The starting design was an antibody Fv modelled against a bacterial DUF4926 domain-containing protein.

Target sequence: MIKELDTVVLIRDIREYGLASGDIGVVVYSYKNGDSYEVEFVTADGKTLAVLTLTSKEIRPMKNREILHVREIAEVI

Starting heavy chain (HC) and light chain (LC) variable domains: VH: EVQLVQSGAEVKKPGSSVKVSCKASGGNFLDYIISWVRQAPGQGLEWMGAIMLIKNKANYAQKFQGRVTITADESTSTAYMELSSLRSEDTAVYYCARNDIDDFYFDYWGQGTLVTVSS VL: NFMLTQPHSVSESPGKTVTISCTRSSGSITDNIVQWYQQRPGSAPTTVIYENNKRPSGVPDRFSGSIDSSSNSASLTISGLKTEDEADYYCQSSPSRLGNHIFGGGTKLTVL

In silico complex, binder last:
Amino acid sequence: MIKELDTVVLIRDIREYGLASGDIGVVVYSYKNGDSYEVEFVTADGKTLAVLTLTSKEIRPMKNREILHVREIAEVI
Amino acid sequence: EVQLVQSGAEVKKPGSSVKVSCKASGGNFLDYIISWVRQAPGQGLEWMGAIMLIKNKANYAQKFQGRVTITADESTSTAYMELSSLRSEDTAVYYCARNDIDDFYFDYWGQGTLVTVSS
Amino acid sequence: NFMLTQPHSVSESPGKTVTISCTRSSGSITDNIVQWYQQRPGSAPTTVIYENNKRPSGVPDRFSGSIDSSSNSASLTISGLKTEDEADYYCQSSPSRLGNHIFGGGTKLTVL
Repeated sequence: MIKELDTVVLIRDIREYGLASGDIGVVVYSYKNGDSYEVEFVTADGKTLAVLTLTSKEIRPMKNREILHVREIAEVI
Repeated sequence: EVQLVQSGAEVKKPGSSVKVSCKASGGNFLDYIISWVRQAPGQGLEWMGAIMLIKNKANYAQKFQGRVTITADESTSTAYMELSSLRSEDTAVYYCARNDIDDFYFDYWGQGTLVTVSS
Repeated sequence: NFMLTQPHSVSESPGKTVTISCTRSSGSITDNIVQWYQQRPGSAPTTVIYENNKRPSGVPDRFSGSIDSSSNSASLTISGLKTEDEADYYCQSSPSRLGNHIFGGGTKLTVL
């Protein structure tokens, strides 16, 4: 179950925002319908790359045995 | 009834800052997201950023990050947008608009605030 | 981010029907809902269509919205044109409630 302030993982690319499967976001707000979340994606320098309304079709919870790694963003056309 | 009432027109010099207010009436203030949208003369609408009032969380368009600050005061039901380091191209009408936190669209708009940046 | 492209201007005679297009540059038009705003000179925008095809209370049923996934576009259709319909019209798509409200460039409708 995904809750506010949870770390979530993209399960699909979202190319229009320069986001890729495996990217990490944070849940800002959990909407009352139970499968809709406001998710913020932030670069390491603290700048917001995107804030998106996503569902379980785009995100999953981070797993306890996962190791975090980094991806450097590319310019979006 | 729902109203968004903005502060009056401003004339500013380049390099200064402007702070525009948007007082909301009707409904529960915390149920909404307040956006700021500007329109330069003869140009289209440009979203600048928003604040989710219940979380006191602002988000900004990339173009304006570092220059814009959006805040709110729950006790007065008022949102604010401050734009710093003004340039002549910042001359525009600045609108506030709101959406219910459960909706994606703006249901009400403020009347607009003309900000003129000239030497 | 994606872009929304509208024609710069359209014109049509009173009583006729006009359609204003709104084409999405990347990703699918069906990924996010589309709104339409009307702006008369000197006035703030007002919503004429929300959630692709719904009308707010007080908006006449001669205003309609539609989505065409094959052309990756949305359309605003105004039938029975009246002179008071002369305005600028903006499409907007909202991929997020807190962020990224993308506006089309606007279309000037002339009724003559």

All structures and effects described here came from computation, and none was measured experimentally. Residues are numbered sequentially along each chain, not by an antibody scheme.

HC Met52, Ile54, Lys55 and Ile101 gathered around target Tyr29, while HC Lys55 and Lys57 formed salt bridges with target Glu4 and Glu40, respectively. LC residues 95–98, in CDR-L3, lay against the target strands bearing Glu38 and Thr53, and LC Arg24 paired with target Glu16 in a loop. Each design was made from, and compared with, the best one so far, called the template.

## Design 1

HC Lys55Asn + Asn59Leu + Ile101Phe altered the lysine that paired with target Glu4, the asparagine beside target Val51 and an isoleucine against target Tyr29. Computed binding went down, and the starting design remained the template. The complex could not be modelled reliably, so loss of the salt bridge was only a possible cause.

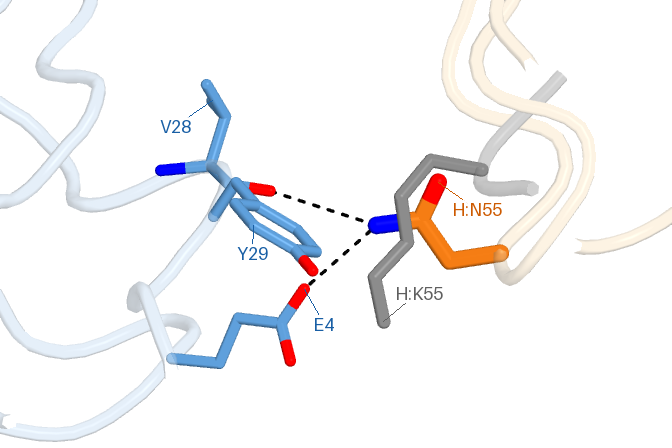
HC Lys55Asn is shown with target Glu4, Val28 and Tyr29, with the old side chain gray, the new one orange and target residues blue. Dashes in these pictures mark polar contacts in a single prediction; only those that persist from model to model count as bonds in the text.

## Design 2

This design combined HC Lys57Tyr + Asn59Val with LC Arg97Ile + Leu98Val. The old HC residues had contacted target Val28, Glu40 and Val51, and the old LC pair target Tyr31, Ser36, Glu38, Val51 and Thr53. It was predicted to bind more tightly and became the template.

HC Tyr57 exchanged the salt bridge to target Glu40 for packing and a hydrogen bond, and HC Val59 rested on target Val51. LC Ile97 lay against target Tyr31 and Thr53, LC Val98 met target Glu38, and HC Met52 and Ile101 now also reached target Tyr31. Better nonpolar packing probably outweighed the hydrogen bonds lost by CDR-L3, although no single replacement could be credited.

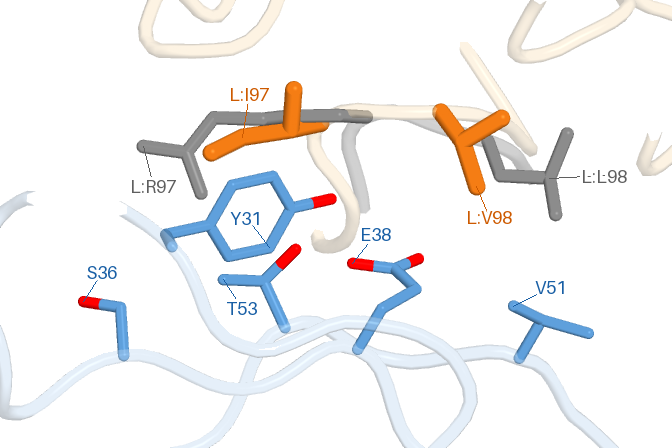
LC Arg97Ile + Leu98Val are shown with target Tyr31, Ser36, Glu38, Val51 and Thr53.

## Design 3

HC Ile101Gln accompanied LC Gly27Glu + Ile97Pro + Asn100Tyr. Both isoleucines had touched target Tyr31, whereas LC Gly27 and Asn100 had only grazed target Glu16 and Tyr17. Computed binding fell sharply, and the template was kept. No dependable pose emerged. Proline lacks an amide hydrogen and restricts the backbone, so it may have disturbed the hydrogen bond between LC position 97 and target Thr53.

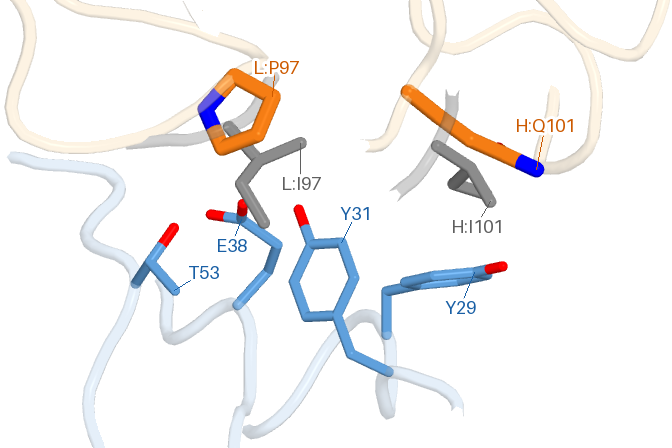
LC Ile97Pro and HC Ile101Gln appear with target Tyr29, Tyr31, Glu38 and Thr53.

## Design 4

HC Tyr57Lys + Asp102Glu and LC Ile97Arg replaced the tyrosine on target Val28 and Glu40, an aspartate skirting target Tyr31 and Lys32, and the isoleucine on target Tyr31 and Thr53. The design was predicted to bind more weakly and was dropped. HC Lys57 regained its salt bridge and HC Glu102 met target Tyr31, but HC Met52 and Ile101 lost that ring, and LC Arg97 did not pack against target Thr53. The restored charge pair apparently could not repay the lost packing.

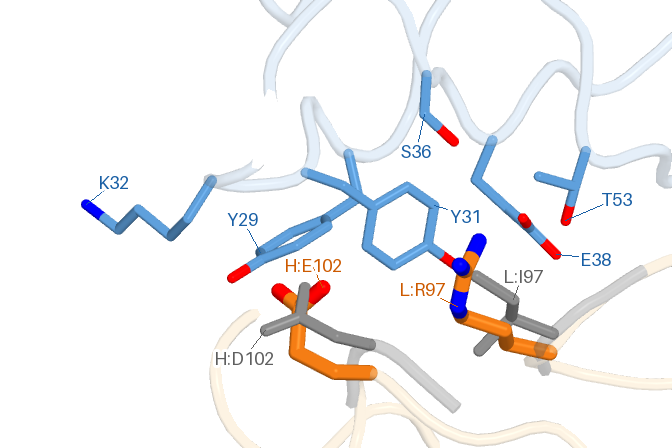
LC Ile97Arg and HC Asp102Glu are drawn near target Tyr31, Lys32 and Thr53.

## Design 5

HC Asp107Glu, at a position without lasting target contact, joined LC Ile97Arg + Val98Leu, where the old residues had covered target Tyr31, Thr53 and Glu38. Computed binding declined, leaving the template unchanged. LC Leu98 still touched target Glu38, while LC Arg97 kept the backbone bond to target Thr53 but lost the packing there. This suggested that a compact, branched side chain fitted the site better.

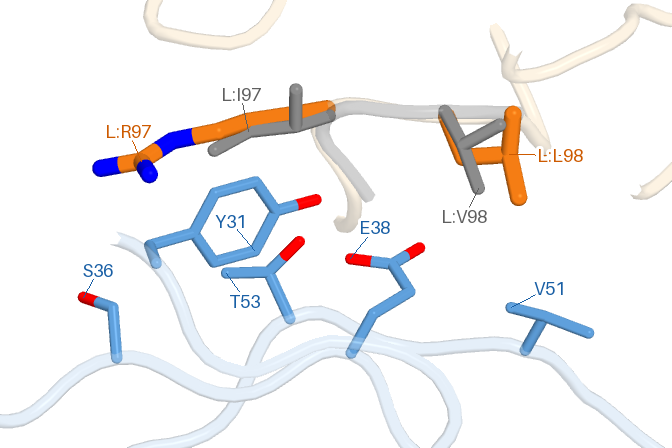
LC Ile97Arg + Val98Leu are shown beside target Tyr31, Glu38 and Thr53.

## Design 6

HC Met52Phe + Lys55Arg changed two CDR-H2 residues on target Tyr29, of which the methionine had also reached target Tyr31 and the lysine target Glu4. Much weaker binding was predicted, and the pair was not adopted. The binding geometry was uncertain. Because arginine preserved the charge, a rigid ring in place of flexible methionine seemed the likelier cause.

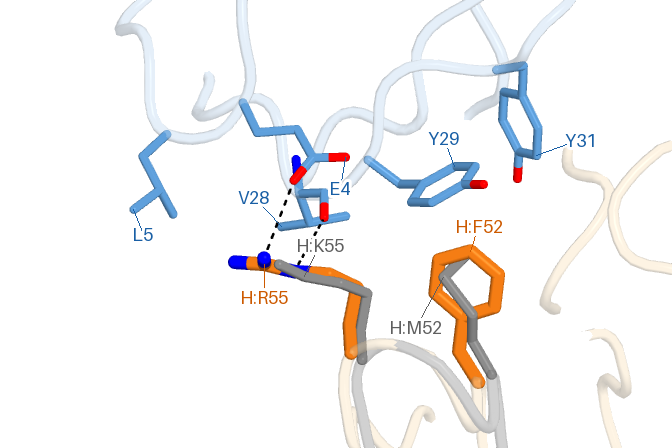
HC Met52Phe + Lys55Arg appear with target Glu4, Val28, Tyr29 and Tyr31.

## Design 7

HC Ile54Tyr + Lys55Arg + Tyr57Val were combined with LC Asn100Pro. The HC residues had engaged target Glu4, Val28, Tyr29 and Glu40, and the LC asparagine had brushed target Tyr17. Computed binding dropped steeply, and the template stood. New contacts could not be assigned, although a valine side chain could not have supplied the tyrosine's hydrogen bond to target Glu40.

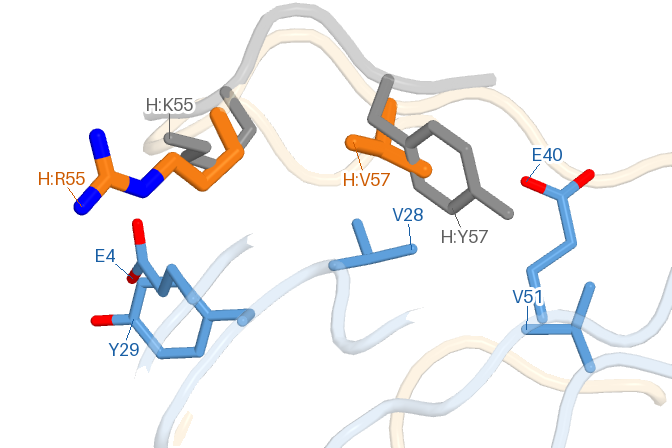
HC Lys55Arg + Tyr57Val are laid onto the template's pose near target Glu4, Val28, Tyr29 and Glu40.

## Design 8

HC Lys55Leu + Tyr57Arg + Val59Ile replaced the partners of target Glu4, Glu40 and Val51, respectively. This design was predicted to bind far more weakly and was set aside. Its placement was unreliable, but removing the positive charge opposite target Glu4 and the ring on target Val28 plausibly contributed.

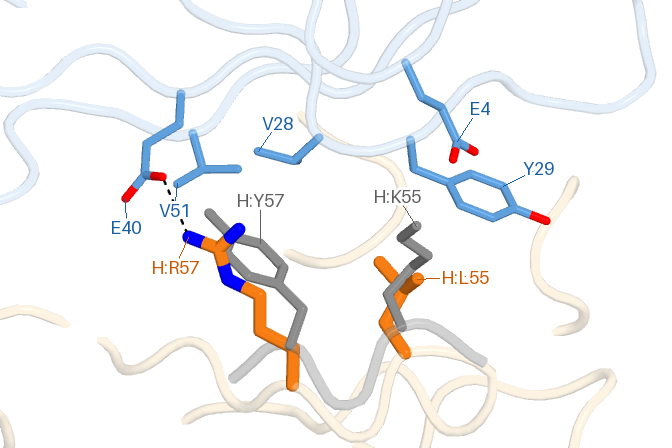
HC Lys55Leu + Tyr57Arg are drawn with target Glu4, Val28, Tyr29 and Glu40.

## Design 9

HC Lys55Arg + Phe104Trp enlarged the residue contacting target Glu4 and Tyr29 and the CDR-H3 ring on target Thr53. Computed binding went up, and both replacements entered the template.

HC Arg55 retained the lysine's contacts and added a hydrogen bond to the backbone of target Val28, while HC Trp104 stayed on target Thr53. HC Asp102 gained contact with target Lys32, and LC Asn1 lost a backbone bond to target Glu16. Arginine's ability to bond in several directions may have helped, as may the broader indole. The result also suggested that HC Arg55 alone did not explain Designs 6 and 7.

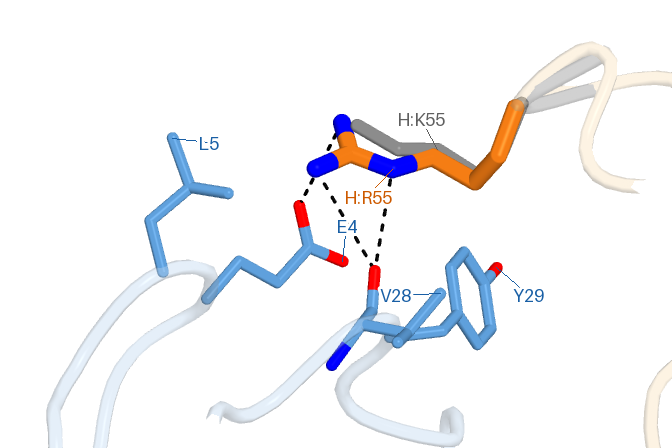
HC Lys55Arg is shown with target Glu4, Leu5, Val28 and Tyr29.

## Design 10

In HC Val59Asn + Asp107Glu with LC Asn32His, only the valine had held a steady contact, with target Val51. Weaker binding was predicted, so the template was retained. LC His32 formed a hydrogen bond to target Glu16, and HC Asn59 still touched target Val51. The contacts did not explain the decline, though a polar amide may have suited that nonpolar neighbor less well.

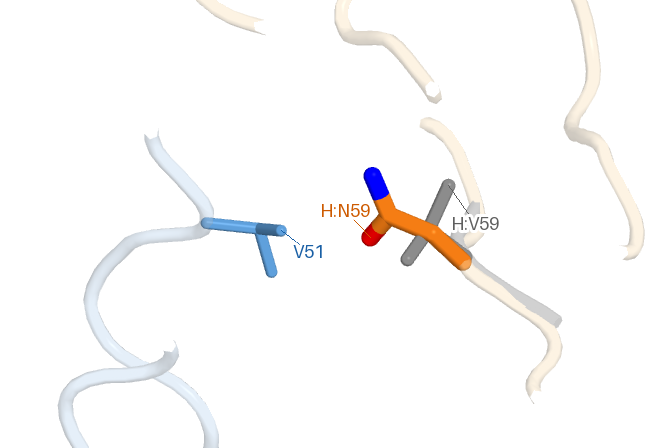
HC Val59Asn appears beside target Val51.

## Design 11

HC Asp107Glu was next paired with LC Asn32His + Pro95Asn. The proline had rested on target Tyr17 and Leu52 and shared a backbone hydrogen bond with target Thr53. Computed binding rose, making this the new template.

LC Asn95 kept the backbone bond and both packed against and hydrogen-bonded to target Tyr17. LC His32 again bonded to target Glu16, and LC Asp31 no longer sat close to that like charge. HC Glu107 made no lasting contact. The contrast with Design 10 pointed to gaining LC Asn95, keeping HC Val59, or both.

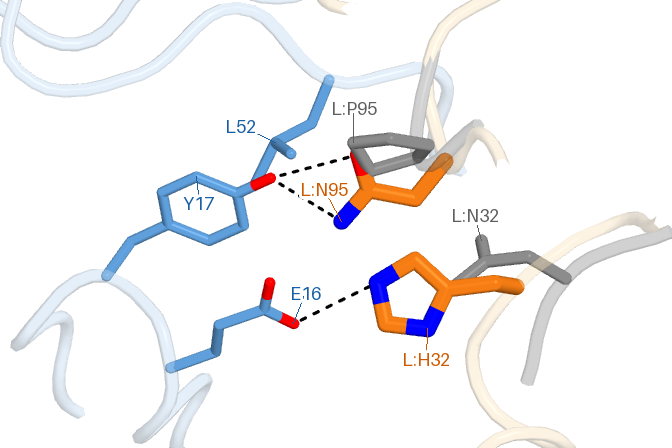
LC Asn32His + Pro95Asn are shown with target Glu16, Tyr17 and Leu52.

## Design 12

HC Arg55Tyr and LC Asn95Ile + Ser96Tyr + Val98Phe replaced the polar partners of target Glu4, Tyr17 and Glu38, along with a valine against the last. Computed binding went down markedly, and none was carried forward. The pose remained unresolved, but lost polar bonds and crowding by the new rings were both plausible causes.

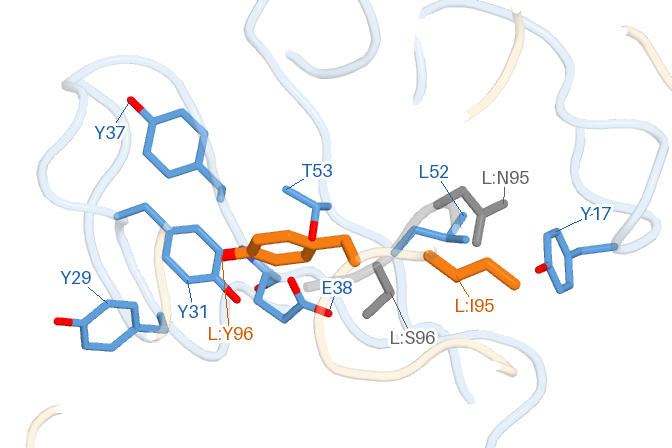
LC Asn95Ile + Ser96Tyr are laid onto the template's pose near target Tyr17, Glu38, Leu52 and Thr53.

## Design 13

LC Asn95Pro + Ile97Arg restored starting residues in place of the asparagine on target Tyr17 and the isoleucine on target Tyr31 and Thr53. The design was predicted to bind much more weakly and was discarded. Backbone bonds to target Thr53 survived, but packing there and the hydrogen bond to target Tyr17 did not. LC Asp31 again approached target Glu16, and HC Asp102 lost target Tyr31 and Lys32, so the cost probably extended beyond the replaced residues.

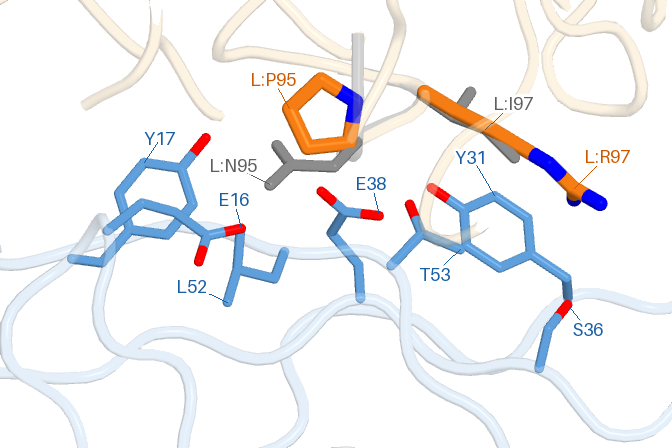
LC Asn95Pro + Ile97Arg appear with target Glu16, Tyr17, Tyr31 and Thr53.

## Design 14

HC Met52Thr + Ile54Pro + Ile101Met changed the nonpolar cluster on target Tyr29 and Tyr31, while LC His32Tyr changed a partner of target Glu16. A large fall in computed binding left the template in place. No trustworthy arrangement was obtained, though a shortened side chain and a proline in CDR-H2 may have loosened the fit around the target tyrosines.

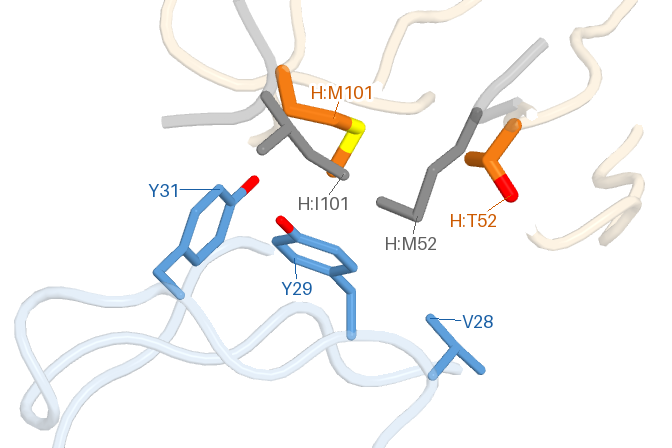
HC Met52Thr + Ile101Met are drawn with target Val28, Tyr29 and Tyr31.

## Design 15

HC Trp104Asn and LC Ile97Lys replaced two side chains that had leaned on target Thr53. Far weaker binding was predicted, and neither was kept. HC Asn104 made no steady contact, whereas LC Lys97 preserved the isoleucine's contacts. HC Met52 and Asp102 also lost target Tyr31. Removal of the large ring was the more evident explanation, although it was not tested alone.

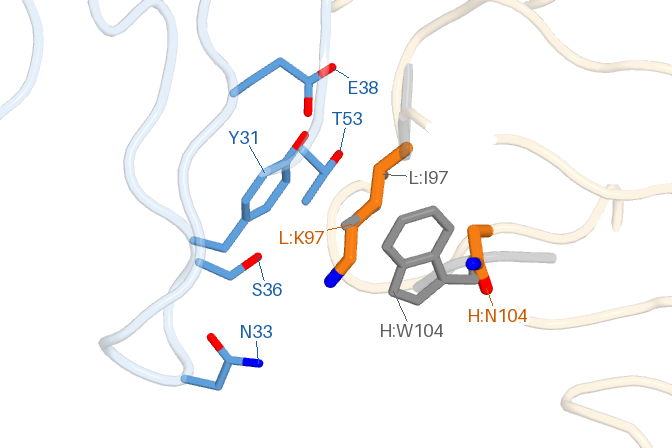
HC Trp104Asn and LC Ile97Lys are shown near target Tyr31, Asn33, Glu38 and Thr53.

## Design 16

HC Ile54Val + Tyr57Arg came with LC Asn95Ile + Ile97Phe. The HC residues had touched target Val28, Tyr29, Glu40 and Val51, and the LC residues target Tyr17, Tyr31 and Thr53. Computed binding decreased greatly, and the template was unchanged. The model was too uncertain to show contacts, but LC Ile95 lacked the amide that had bonded to target Tyr17.

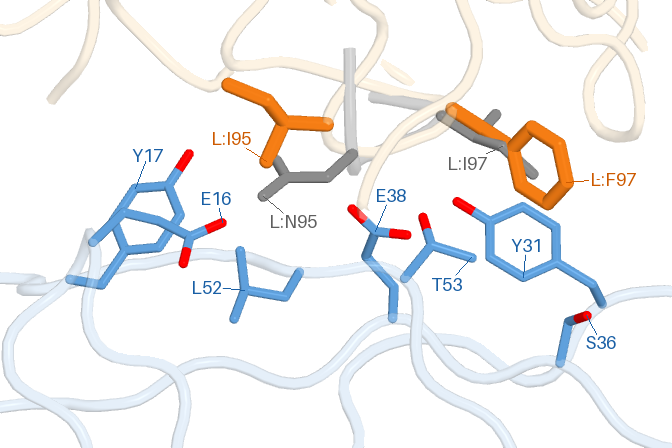
LC Asn95Ile + Ile97Phe appear beside target Tyr17, Tyr31 and Thr53.

## Design 17

HC Arg55Tyr + Tyr57Asn + Trp104His altered the partners of target Glu4, Glu40 and Thr53. The combination was predicted to bind far more weakly and was not retained. It could not be placed with confidence, but losing a positive charge and shrinking two aromatic side chains probably contributed.

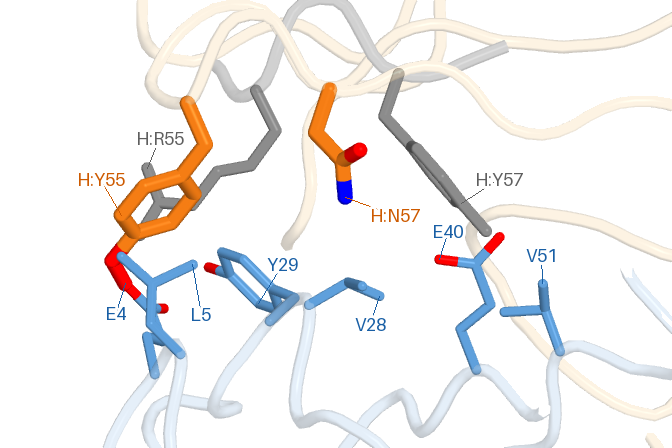
HC Arg55Tyr + Tyr57Asn are shown with target Glu4, Val28, Tyr29 and Glu40.

## Final design and target preferences

Design 11 was the best overall and was predicted to bind far more tightly than the starting design, with moderate confidence in its modelled interface. It carried HC Lys55Arg + Lys57Tyr + Asn59Val + Phe104Trp + Asp107Glu and LC Asn32His + Pro95Asn + Arg97Ile + Leu98Val.

Final sequences: VH: EVQLVQSGAEVKKPGSSVKVSCKASGGNFLDYIISWVRQAPGQGLEWMGAIMLIRNYAVYAQKFQGRVTITADESTSTAYMELSSLRSEDTAVYYCARNDIDDWYFEYWGQGTLVTVSS VL: NFMLTQPHSVSESPGKTVTISCTRSSGSITDHIVQWYQQRPGSAPTTVIYENNKRPSGVPDRFSGSIDSSSNSASLTISGLKTEDEADYYCQSSNSIVGNHIFGGGTKLTVL

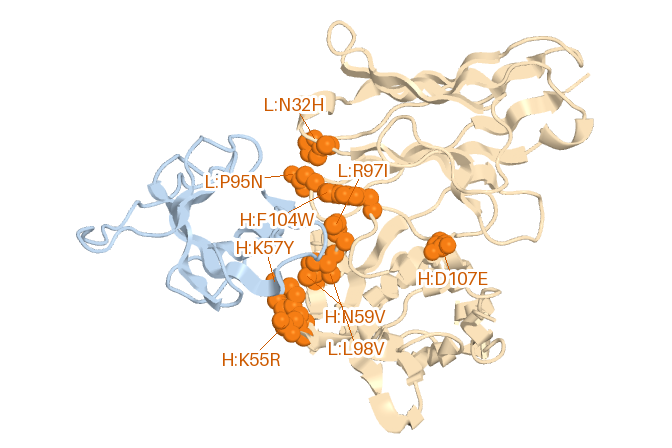
The whole final complex is shown with the target pale blue, the binder pale orange and side chains differing from the start as orange spheres.

Because replacements came in groups, preferences at single positions were inferences. The predictions favored nonpolar cover for target Tyr29, Tyr31 and Thr53, supplied by HC Met52, Ile54 and Ile101, LC Ile97 and a large aromatic residue at HC position 104. They also leaned toward valine at HC position 59 and LC position 98.

Around this core they favored well-matched polar partners: HC Arg55 for target Glu4, HC Tyr57 for target Glu40, LC Asn95 for target Tyr17, LC Ser96 for target Glu38, and LC Arg24 and His32 for target Glu16. They disfavored combinations that removed the charge at HC position 55, reshaped the nonpolar cluster or put proline into the contacting loops. Despite the target's acidic residues, they also disfavored designs that placed lysine or arginine at HC position 57 or LC position 97, where uncharged side chains appeared to fit better.